Scientist: A histidine in a target loop sits where both antibody chains meet. The target is a DprA winged helix domain-containing protein from Xanthomonas hortorum pv. pelargonii, and the binder is an antibody Fv, numbered sequentially along each chain.

Target: MTPRKTDLAVTALQSHRSPLTLLQRRALILADGQRDLATLAQLLGGDAATLVQTLCAMGYLQLGEAGAGAGGIVDSPQFNASQN

Starting antibody: VH: EVQLQQSGAEIVRSGASVKLSCAASGFTITDFYIHWVKQRPEQGLEWIGWIVPDDGFTAYAPKFQGKATMTADTSSNTAYLQLSRLTSEDTAVYFCNGSPTEPGSPLEEYWGQGTTLTVSS VL: DVLMTQTPLSLPVSLGDQASISCRSSQSLLNPYGDNALEWYLQKPGQSPKLLIYKASTRVSGVPDRFSGSGSGTDFTLKISRVEAEDLGVYYCFQPRQLPETFGGGTKLEIK

This is the structural model for those sequences.
Amino acid sequence: MTPRKTDLAVTALQSHRSPLTLLQRRALILADGQRDLATLAQLLGGDAATLVQTLCAMGYLQLGEAGAGAGGIVDSPQFNASQN
Amino acid sequence: EVQLQQSGAEIVRSGASVKLSCAASGFTITDFYIHWVKQRPEQGLEWIGWIVPDDGFTAYAPKFQGKATMTADTSSNTAYLQLSRLTSEDTAVYFCNGSPTEPGSPLEEYWGQGTTLTVSS
Amino acid sequence: DVLMTQTPLSLPVSLGDQASISCRSSQSLLNPYGDNALEWYLQKPGQSPKLLIYKASTRVSGVPDRFSGSGSGTDFTLKISRVEAEDLGVYYCFQPRQLPETFGGGTKLEIK
Repeated sequence: MTPRKTDLAVTALQSHRSPLTLLQRRALILADGQRDLATLAQLLGGDAATLVQTLCAMGYLQLGEAGAGAGGIVDSPQFNASQN
Repeated sequence: EVQLQQSGAEIVRSGASVKLSCAASGFTITDFYIHWVKQRPEQGLEWIGWIVPDDGFTAYAPKFQGKATMTADTSSNTAYLQLSRLTSEDTAVYFCNGSPTEPGSPLEEYWGQGTTLTVSS
Repeated sequence: DVLMTQTPLSLPVSLGDQASISCRSSQSLLNPYGDNALEWYLQKPGQSPKLLIYKASTRVSGVPDRFSGSGSGTDFTLKISRVEAEDLGVYYCFQPRQLPETFGGGTKLEIK
């Protein structure tokens, strides 16, 4: 089970007027469909299960298997995410 | 006292680079989006981009990609704008702005006083 | 890119007049949260810009109630019910709805 951010989440990350908290931003940035809940919890420094459930309920995350079937991975829009 | 204090006026030769600073006091930049805005003499405002110091994410307007580099130093509570390969088109006042990341109302933004950059030939 | 078109470019007024400034965007500014992501800034001469209104109609704390914003989608208006000397300067609309974030061209509010 590897949470993946939705198009709604990608749009929210690109807006400085979105309703995301800093913790929610961190979770969505890490949720690329390649990290399971245990990995997310480790990187976020705590319990990720409630955070992921909340973000799923808000429409920001979806749960599923990466790369399964035809085009099962939703591409994230490109925005500048690099640290300079 | 909450403020963004920007570095002083710069006169820099064409072709060089410059690094402008925006130091926060009274708040922690990791709680804010830090924006940079350009204003050429007698012209309107242009959005350069924002940086989120907490996670290092940046967004740039396309015309400033390759021209501008935004960074932040959380230990000194300071954001930076570097401009490269300067031309006369870069002569402007540059403002920084802190906009809170936490959702809520009312919205509280802070603006630096602006830094005047003059690019000489 | 979202093009932001302000009219008029210059708005001469007498003190006490009502002023009305239009901002039209090339795309809807309605965001998924039900808000119109449209902001109004005032830049007084020699000063930094200052946020007056966000979400099209919400005044920032401390902004006088003679300032009102309205509109939705692509058409927005800033009204000043009774212009005072401290209101003079250049007004910008701004959209943080999508990247790149963009300003309108500005409207200079000045004395006739």

Colleague: That is target His16, near target Arg17 and Arg25. All the structures and binding effects we discuss are computed, not measured.

Scientist: The first round changes heavy-chain threonine 58 to valine. The threonine hydrogen-bonds to the backbone of target Asn80. What happens?

Colleague: Predicted binding is about the same, so the start remains our baseline. Valine makes no lasting contact, suggesting that bond contributes little.

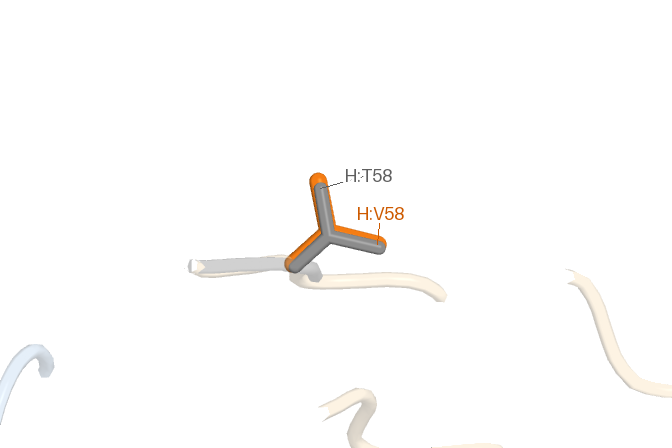
Heavy-chain threonine 58 to valine, with the old binder overlaid on the new pose: old side chain gray, new orange, and no target residue (blue elsewhere) near enough to draw. Dashes in these pictures mark polar contacts in a single prediction; a bond that most other predictions lack is treated as absent in the text.

Scientist: What about heavy-chain phenylalanine 57 to isoleucine, with light-chain tyrosine 33 to isoleucine and glutamate 39 to aspartate? The phenylalanine touches target Phe79 and Ala81, the tyrosine target Ser18, Pro19 and Tyr60, and the glutamate pairs with target Arg17.

Colleague: Predicted binding is weaker, and the baseline stays. No reliable pose emerges, though the shorter aspartate may struggle to reach the arginine.

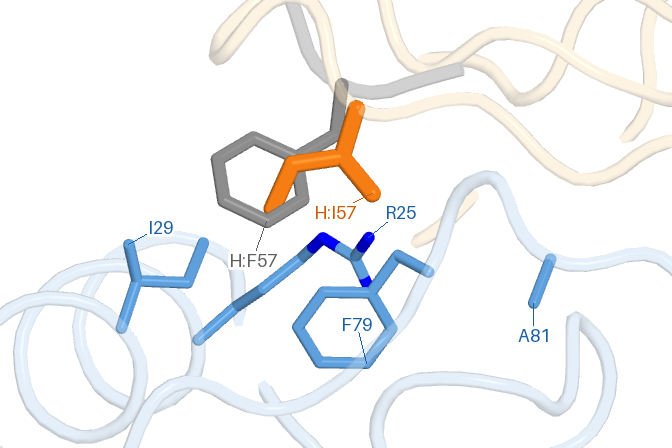
Heavy-chain phenylalanine 57 to isoleucine, with target Arg25, Ile29, Phe79 and Ala81.

Scientist: And heavy-chain aspartate 55 to asparagine, with light-chain tyrosine 33 to lysine? The aspartate salt-bridges target Arg25 and touches Ile29, while the tyrosine lies against target Pro19.

Colleague: We drop both, as predicted binding is far weaker. The pose is uncertain, but removing an acid and adding a base plausibly suits this arginine-rich site poorly.

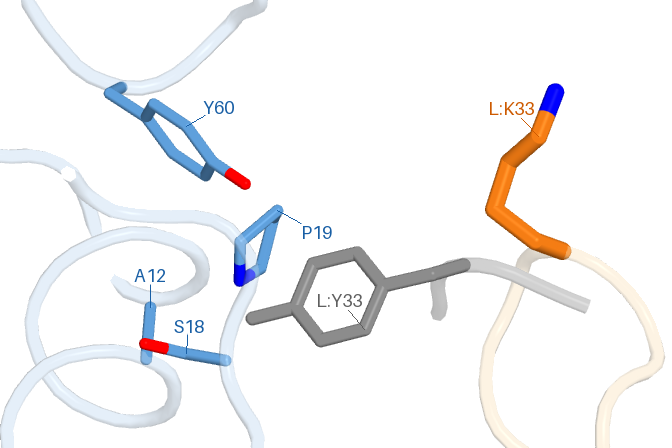
Light-chain tyrosine 33 to lysine, overlaid on the earlier pose, with target Ala12, Ser18, Pro19 and Tyr60.

Scientist: Next come heavy-chain threonine 58 to isoleucine and threonine 101 to valine. They contact the target's Asn80 backbone and Leu22, respectively.

Colleague: Predicted binding is stronger, making this the baseline. Ile58 has no stable partner, Val101 still meets target Leu22, and heavy-chain Glu102 gains a hydrogen bond to that leucine's backbone. A methyl replacing a hydroxyl probably suits the leucine, though neither change is tested alone.

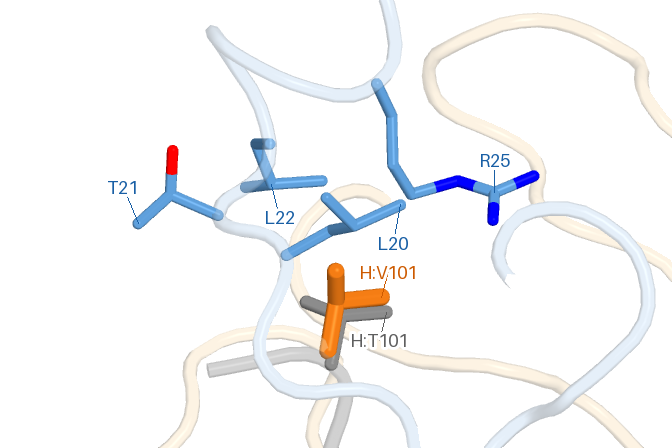
Heavy-chain threonine 101 to valine, with target Leu20, Thr21, Leu22 and Arg25.

Scientist: How about heavy-chain histidine 35 to threonine and aspartate 55 to tyrosine, plus light-chain glutamate 39 to tyrosine? Their main target partners are His16, Arg25 and Arg17, respectively.

Colleague: Far weaker binding is predicted, so none is kept. There is no dependable pose, but losing both salt-bridging acids is a likely cost.

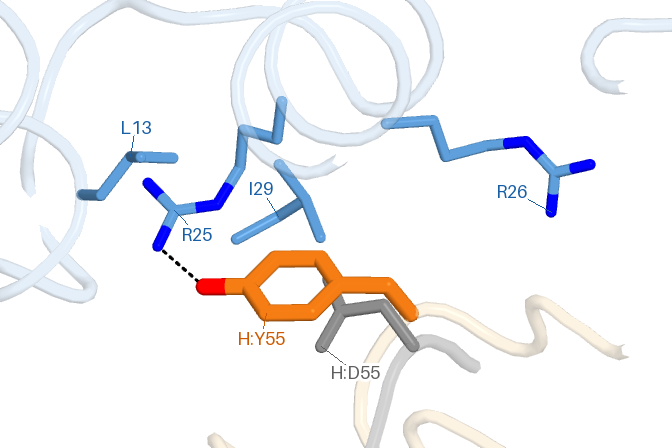
Heavy-chain aspartate 55 to tyrosine, with target Leu13, Arg25, Arg26 and Ile29.

Scientist: Now heavy-chain aspartate 31 to glutamate and phenylalanine 57 to serine, with light-chain glutamate 101 to asparagine. In order, the old residues graze target Leu22, touch Leu13 and hydrogen-bond to His16.

Colleague: Predicted binding is far stronger, and all three enter the baseline. The pose shifts. Glu31 rests on target Leu22, Ser57 hydrogen-bonds to target Arg25 and touches Phe79, and Asn101 only brushes target Gln14. Heavy-chain Tyr33 gains contacts with target Leu13, Ser15 and Arg25, while heavy-chain Ser99 loses its bond to target Arg17. The small serine may let the antibody settle differently, but the credit cannot be divided.

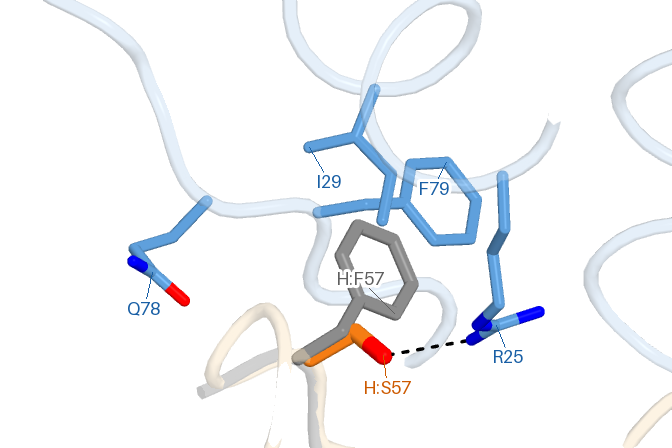
Heavy-chain phenylalanine 57 to serine, with the old binder overlaid on the new pose, beside target Arg25, Ile29, Gln78 and Phe79.

Scientist: What of heavy-chain serine 99 to glycine, with light-chain tyrosine 33 to aspartate and phenylalanine 94 to aspartate? The serine hydrogen-bonds to target His16, which the phenylalanine grazes. The tyrosine covers target Ala12, Ser18 and Pro19.

Colleague: The baseline holds, because predicted binding is much weaker. None of the new residues keeps a contact, and heavy-chain His35 loses its bond to target His16. Extra negative charge apparently cannot replace that packing and hydrogen bonding.

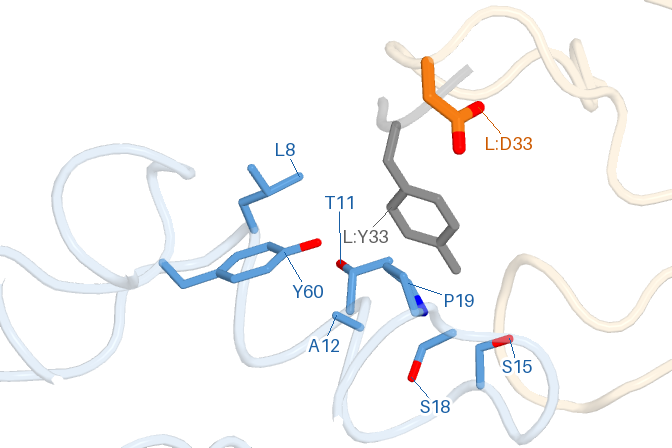
Light-chain tyrosine 33 to aspartate, with target residues including Ala12, Ser18 and Pro19.

Scientist: This round has light-chain lysine 55 to glutamate, proline 96 to histidine and leucine 99 to threonine. On the target, the lysine skims Arg17, the proline meets His16, and the leucine touches Gln14 and Ala81.

Colleague: Predicted binding hardly moves, so we keep the baseline. Glu55 has no partner, His96 hydrogen-bonds to target Ser15, and the Thr99 backbone bonds to target Gln14. Lost light-chain packing against target Thr11 and Ala12 may offset those gains.

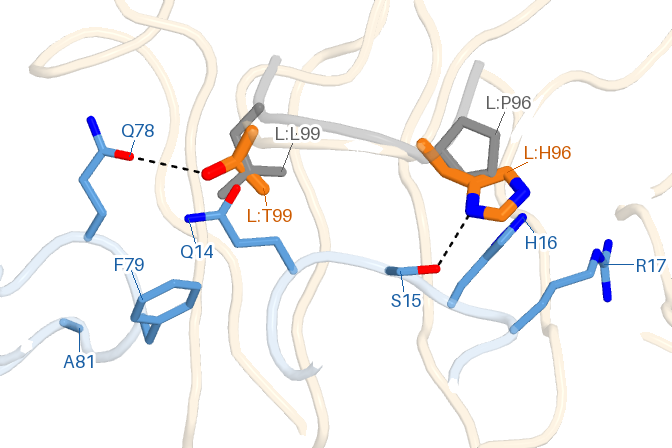
Light-chain proline 96 to histidine and leucine 99 to threonine, with target residues including Gln14, Ser15, His16 and Arg17.

Scientist: And heavy-chain leucine 107 to tryptophan, with light-chain proline 32 to lysine and lysine 55 to proline? The leucine lies against target Arg17, which the lysine skims, and the proline touches target Leu8 and Thr11.

Colleague: That set is left behind with weaker predicted binding. Trp107 and Pro55 make no lasting contact, and Lys32 keeps only target Leu8. Losing the leucine's fit against the arginine may contribute.

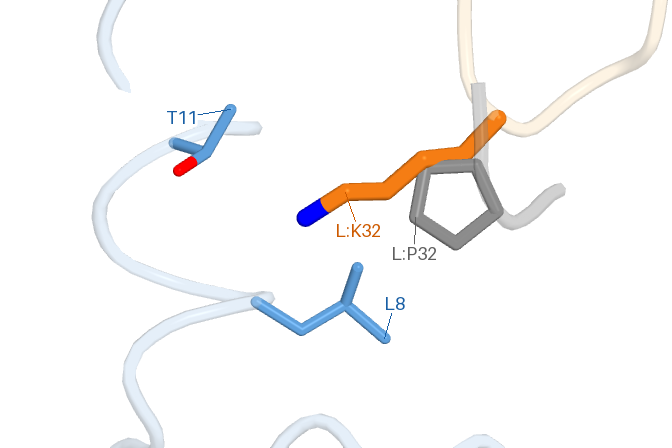
Light-chain proline 32 to lysine, with target Leu8 and Thr11.

Scientist: Suppose we take heavy-chain serine 57 to phenylalanine and light-chain leucine 99 to tyrosine. The serine contacts target Arg25 and Phe79, the leucine target Gln14 and Ala81.

Colleague: Binding is predicted to be far weaker, so neither stays. Phe57 touches target Leu13, Ile29 and Phe79 but cannot supply the serine's hydrogen bond, and Tyr99 merely grazes target Gln14. Heavy-chain Tyr33 loses the contacts it gains with the pose shift, suggesting that the added bulk reverses that shift.

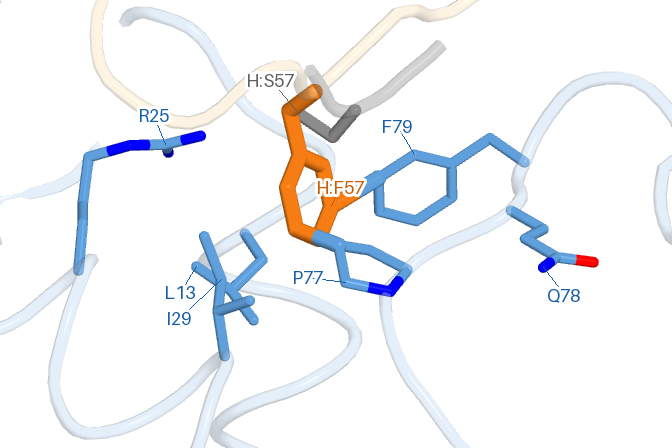
Heavy-chain serine 57 to phenylalanine, with target residues including Leu13, Arg25, Ile29 and Phe79.

Scientist: What about heavy-chain serine 57 to lysine and glutamate 102 to phenylalanine? The serine bonds to target Arg25, while the glutamate touches target Thr21 and bonds to the Leu22 backbone.

Colleague: Predicted binding weakens, leaving the baseline in place. Lys57 touches target Ile29, and Phe102 target Leu20 and Thr21. Both hydrogen bonds disappear, and a positive charge near the arginine may add to the cost.

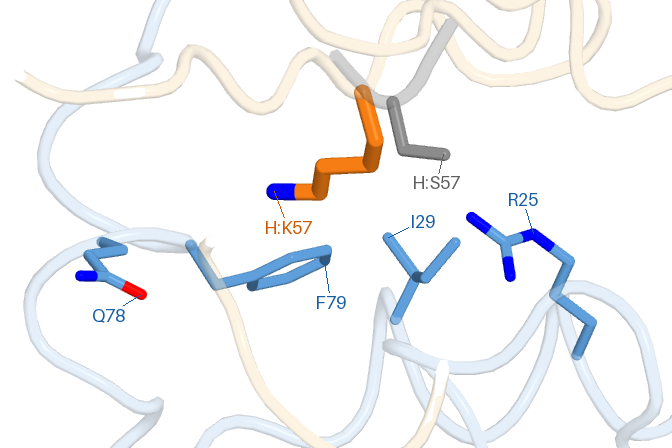
Heavy-chain serine 57 to lysine, with target Arg25, Ile29, Gln78 and Phe79.

Scientist: Heavy-chain valine 52 to asparagine comes alone. The valine rests against target Arg25.

Colleague: Predicted binding is far weaker, so valine stays. Asparagine scarcely reaches the arginine, and heavy-chain Glu31 loses target Leu22. Arginine has a hydrocarbon stem as well as a charged tip, and it probably benefits from nonpolar support here.

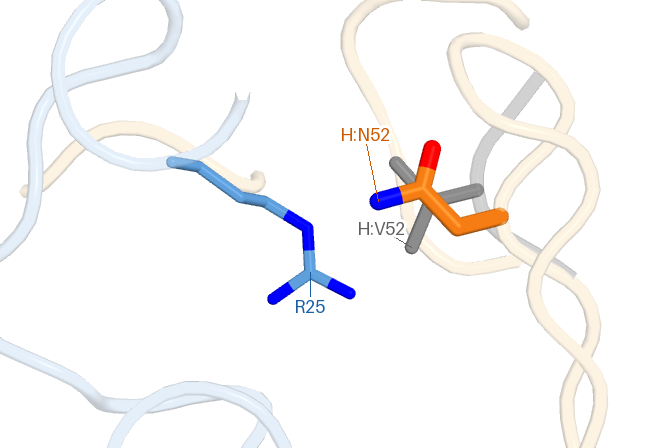
Heavy-chain valine 52 to asparagine, with target Arg25.

Scientist: Then heavy-chain phenylalanine 32 to tyrosine, with light-chain aspartate 35 to asparagine and proline 96 to valine? Only the proline has a consistent partner, target His16.

Colleague: The prediction is weaker binding, and the baseline stands. Val96 still touches that histidine, the other two remain out of contact, and heavy-chain Tyr33 loses packing against target Ser15. These contacts do not clearly explain the result.

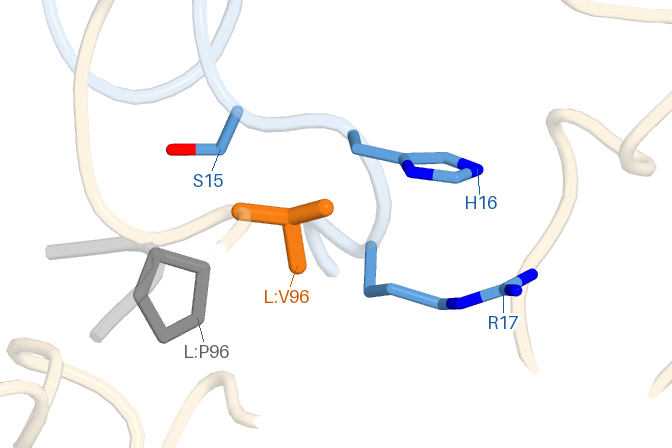
Light-chain proline 96 to valine, with target Ser15, His16 and Arg17.

Scientist: How do heavy-chain isoleucine 58 to leucine and valine 101 to leucine fare? The isoleucine bonds backbone to backbone with target Phe79, and the valine touches target Leu22.

Colleague: Predicted binding is essentially unchanged, as is the baseline. Leu58 adds a backbone bond to target Pro77, and Leu101 moves onto target Arg25. Reduced packing around target Leu22 may cancel any benefit.

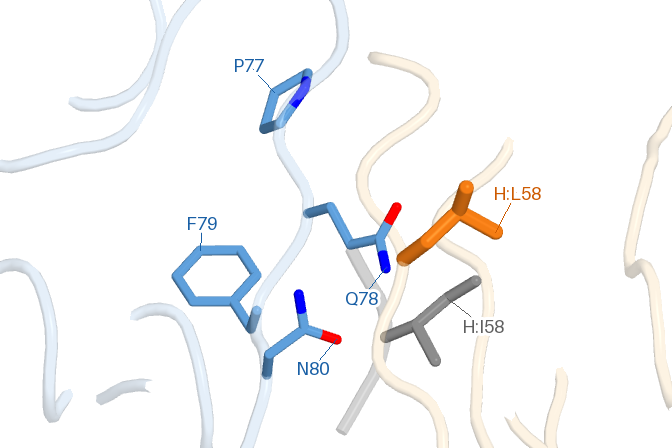
Heavy-chain isoleucine 58 to leucine, with target Pro77, Gln78, Phe79 and Asn80.

Scientist: Consider heavy-chain tyrosine 33 to arginine and serine 57 to phenylalanine. Both old residues hydrogen-bond to target Arg25. The tyrosine also bonds to the target backbone at Leu13 and Ser15 and lies against His16.

Colleague: With far weaker predicted binding, the pair is discarded. No trustworthy pose emerges. The new arginine might repel target Arg25, but Phe57 is also suspect.

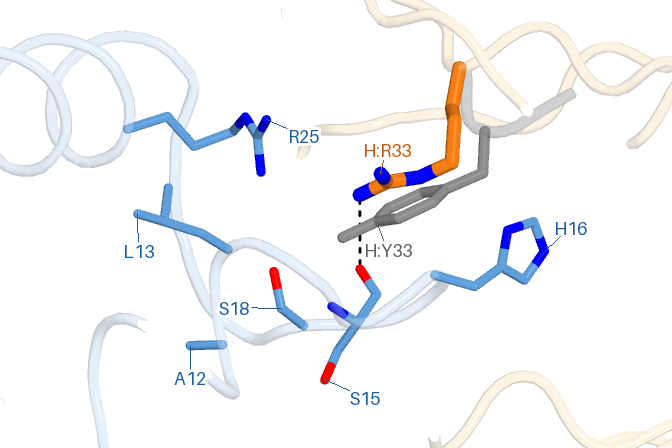
Heavy-chain tyrosine 33 to arginine, with target residues including Leu13, Ser15, His16 and Arg25.

Scientist: And heavy-chain tyrosine 33 to phenylalanine alone, starting from those same contacts?

Colleague: Predicted binding is stronger, and this becomes the baseline. The ring still meets target Ser15 and His16, without the hydrogen bonds. Perhaps those bonds do not repay the cost of stripping water from the hydroxyl.

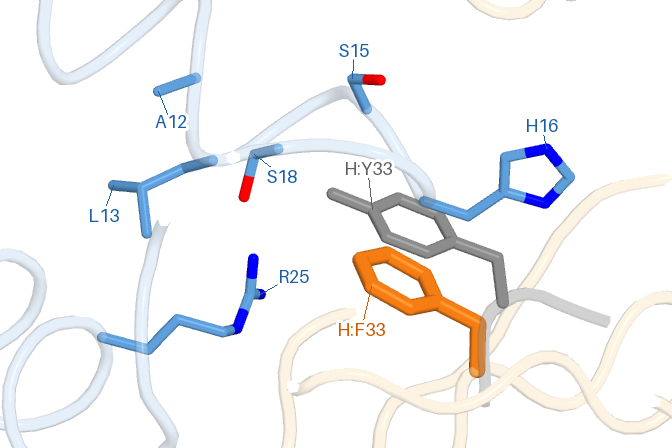
Heavy-chain tyrosine 33 to phenylalanine, with target residues including Leu13, Ser15, His16 and Arg25.

Scientist: What about heavy-chain histidine 35 to phenylalanine? The histidine both touches and hydrogen-bonds to target His16.

Colleague: Weaker binding is predicted, so histidine stays. Phenylalanine keeps the packing but loses the bond, and heavy-chain Ser99 also loses its bond to target His16. That residue seems to need polar partners here.

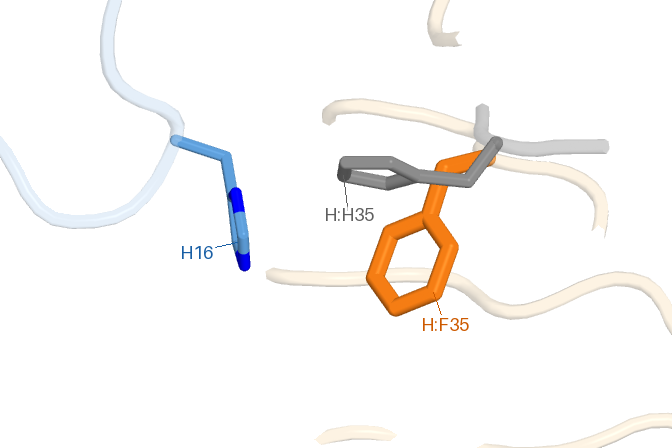
Heavy-chain histidine 35 to phenylalanine, with target His16.

Scientist: Which design is best overall?

Colleague: The baseline carrying heavy-chain Glu31, Phe33, Ser57, Ile58 and Val101, plus light-chain Asn101. Its predicted binding is far stronger than the start's, and its interface is modelled with confidence.

Its sequence is: VH: EVQLQQSGAEIVRSGASVKLSCAASGFTITEFFIHWVKQRPEQGLEWIGWIVPDDGSIAYAPKFQGKATMTADTSSNTAYLQLSRLTSEDTAVYFCNGSPVEPGSPLEEYWGQGTTLTVSS VL: DVLMTQTPLSLPVSLGDQASISCRSSQSLLNPYGDNALEWYLQKPGQSPKLLIYKASTRVSGVPDRFSGSGSGTDFTLKISRVEAEDLGVYYCFQPRQLPNTFGGGTKLEIK

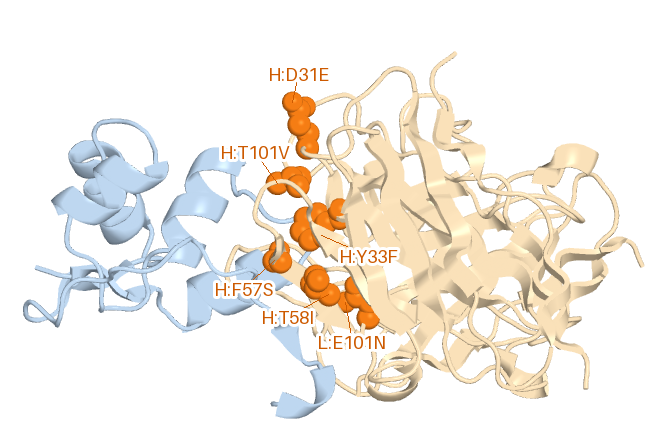
The final complex, target pale blue and binder pale orange, with side chains that differ from the start as orange spheres.

Scientist: So what does this target want from a binder?

Colleague: Around target His16, the predictions favor a nonpolar ring at heavy-chain position 33 and a hydrogen-bonding histidine at 35. Against target Arg25, they favor nonpolar valine at heavy-chain 52. Single changes support all three.

The rest is inferred from combined changes and contacts. The favored design keeps acids facing the target's arginines: heavy-chain Asp54 at Arg26, Asp55 at Arg25, and Glu109 with light-chain Glu39 at Arg17. It has a small polar serine at heavy-chain 57, heavy-chain Val101 against target Leu22, and light-chain Tyr33 over target Pro19. Heavy-chain 58 bonds through its backbone and tolerates several side chains.

The predictions argue against removing the salt-bridging acids, putting bulk or positive charge at heavy-chain 57, giving up the ring at position 33 of either chain, or depriving target His16 of its hydrogen bonds from the heavy chain.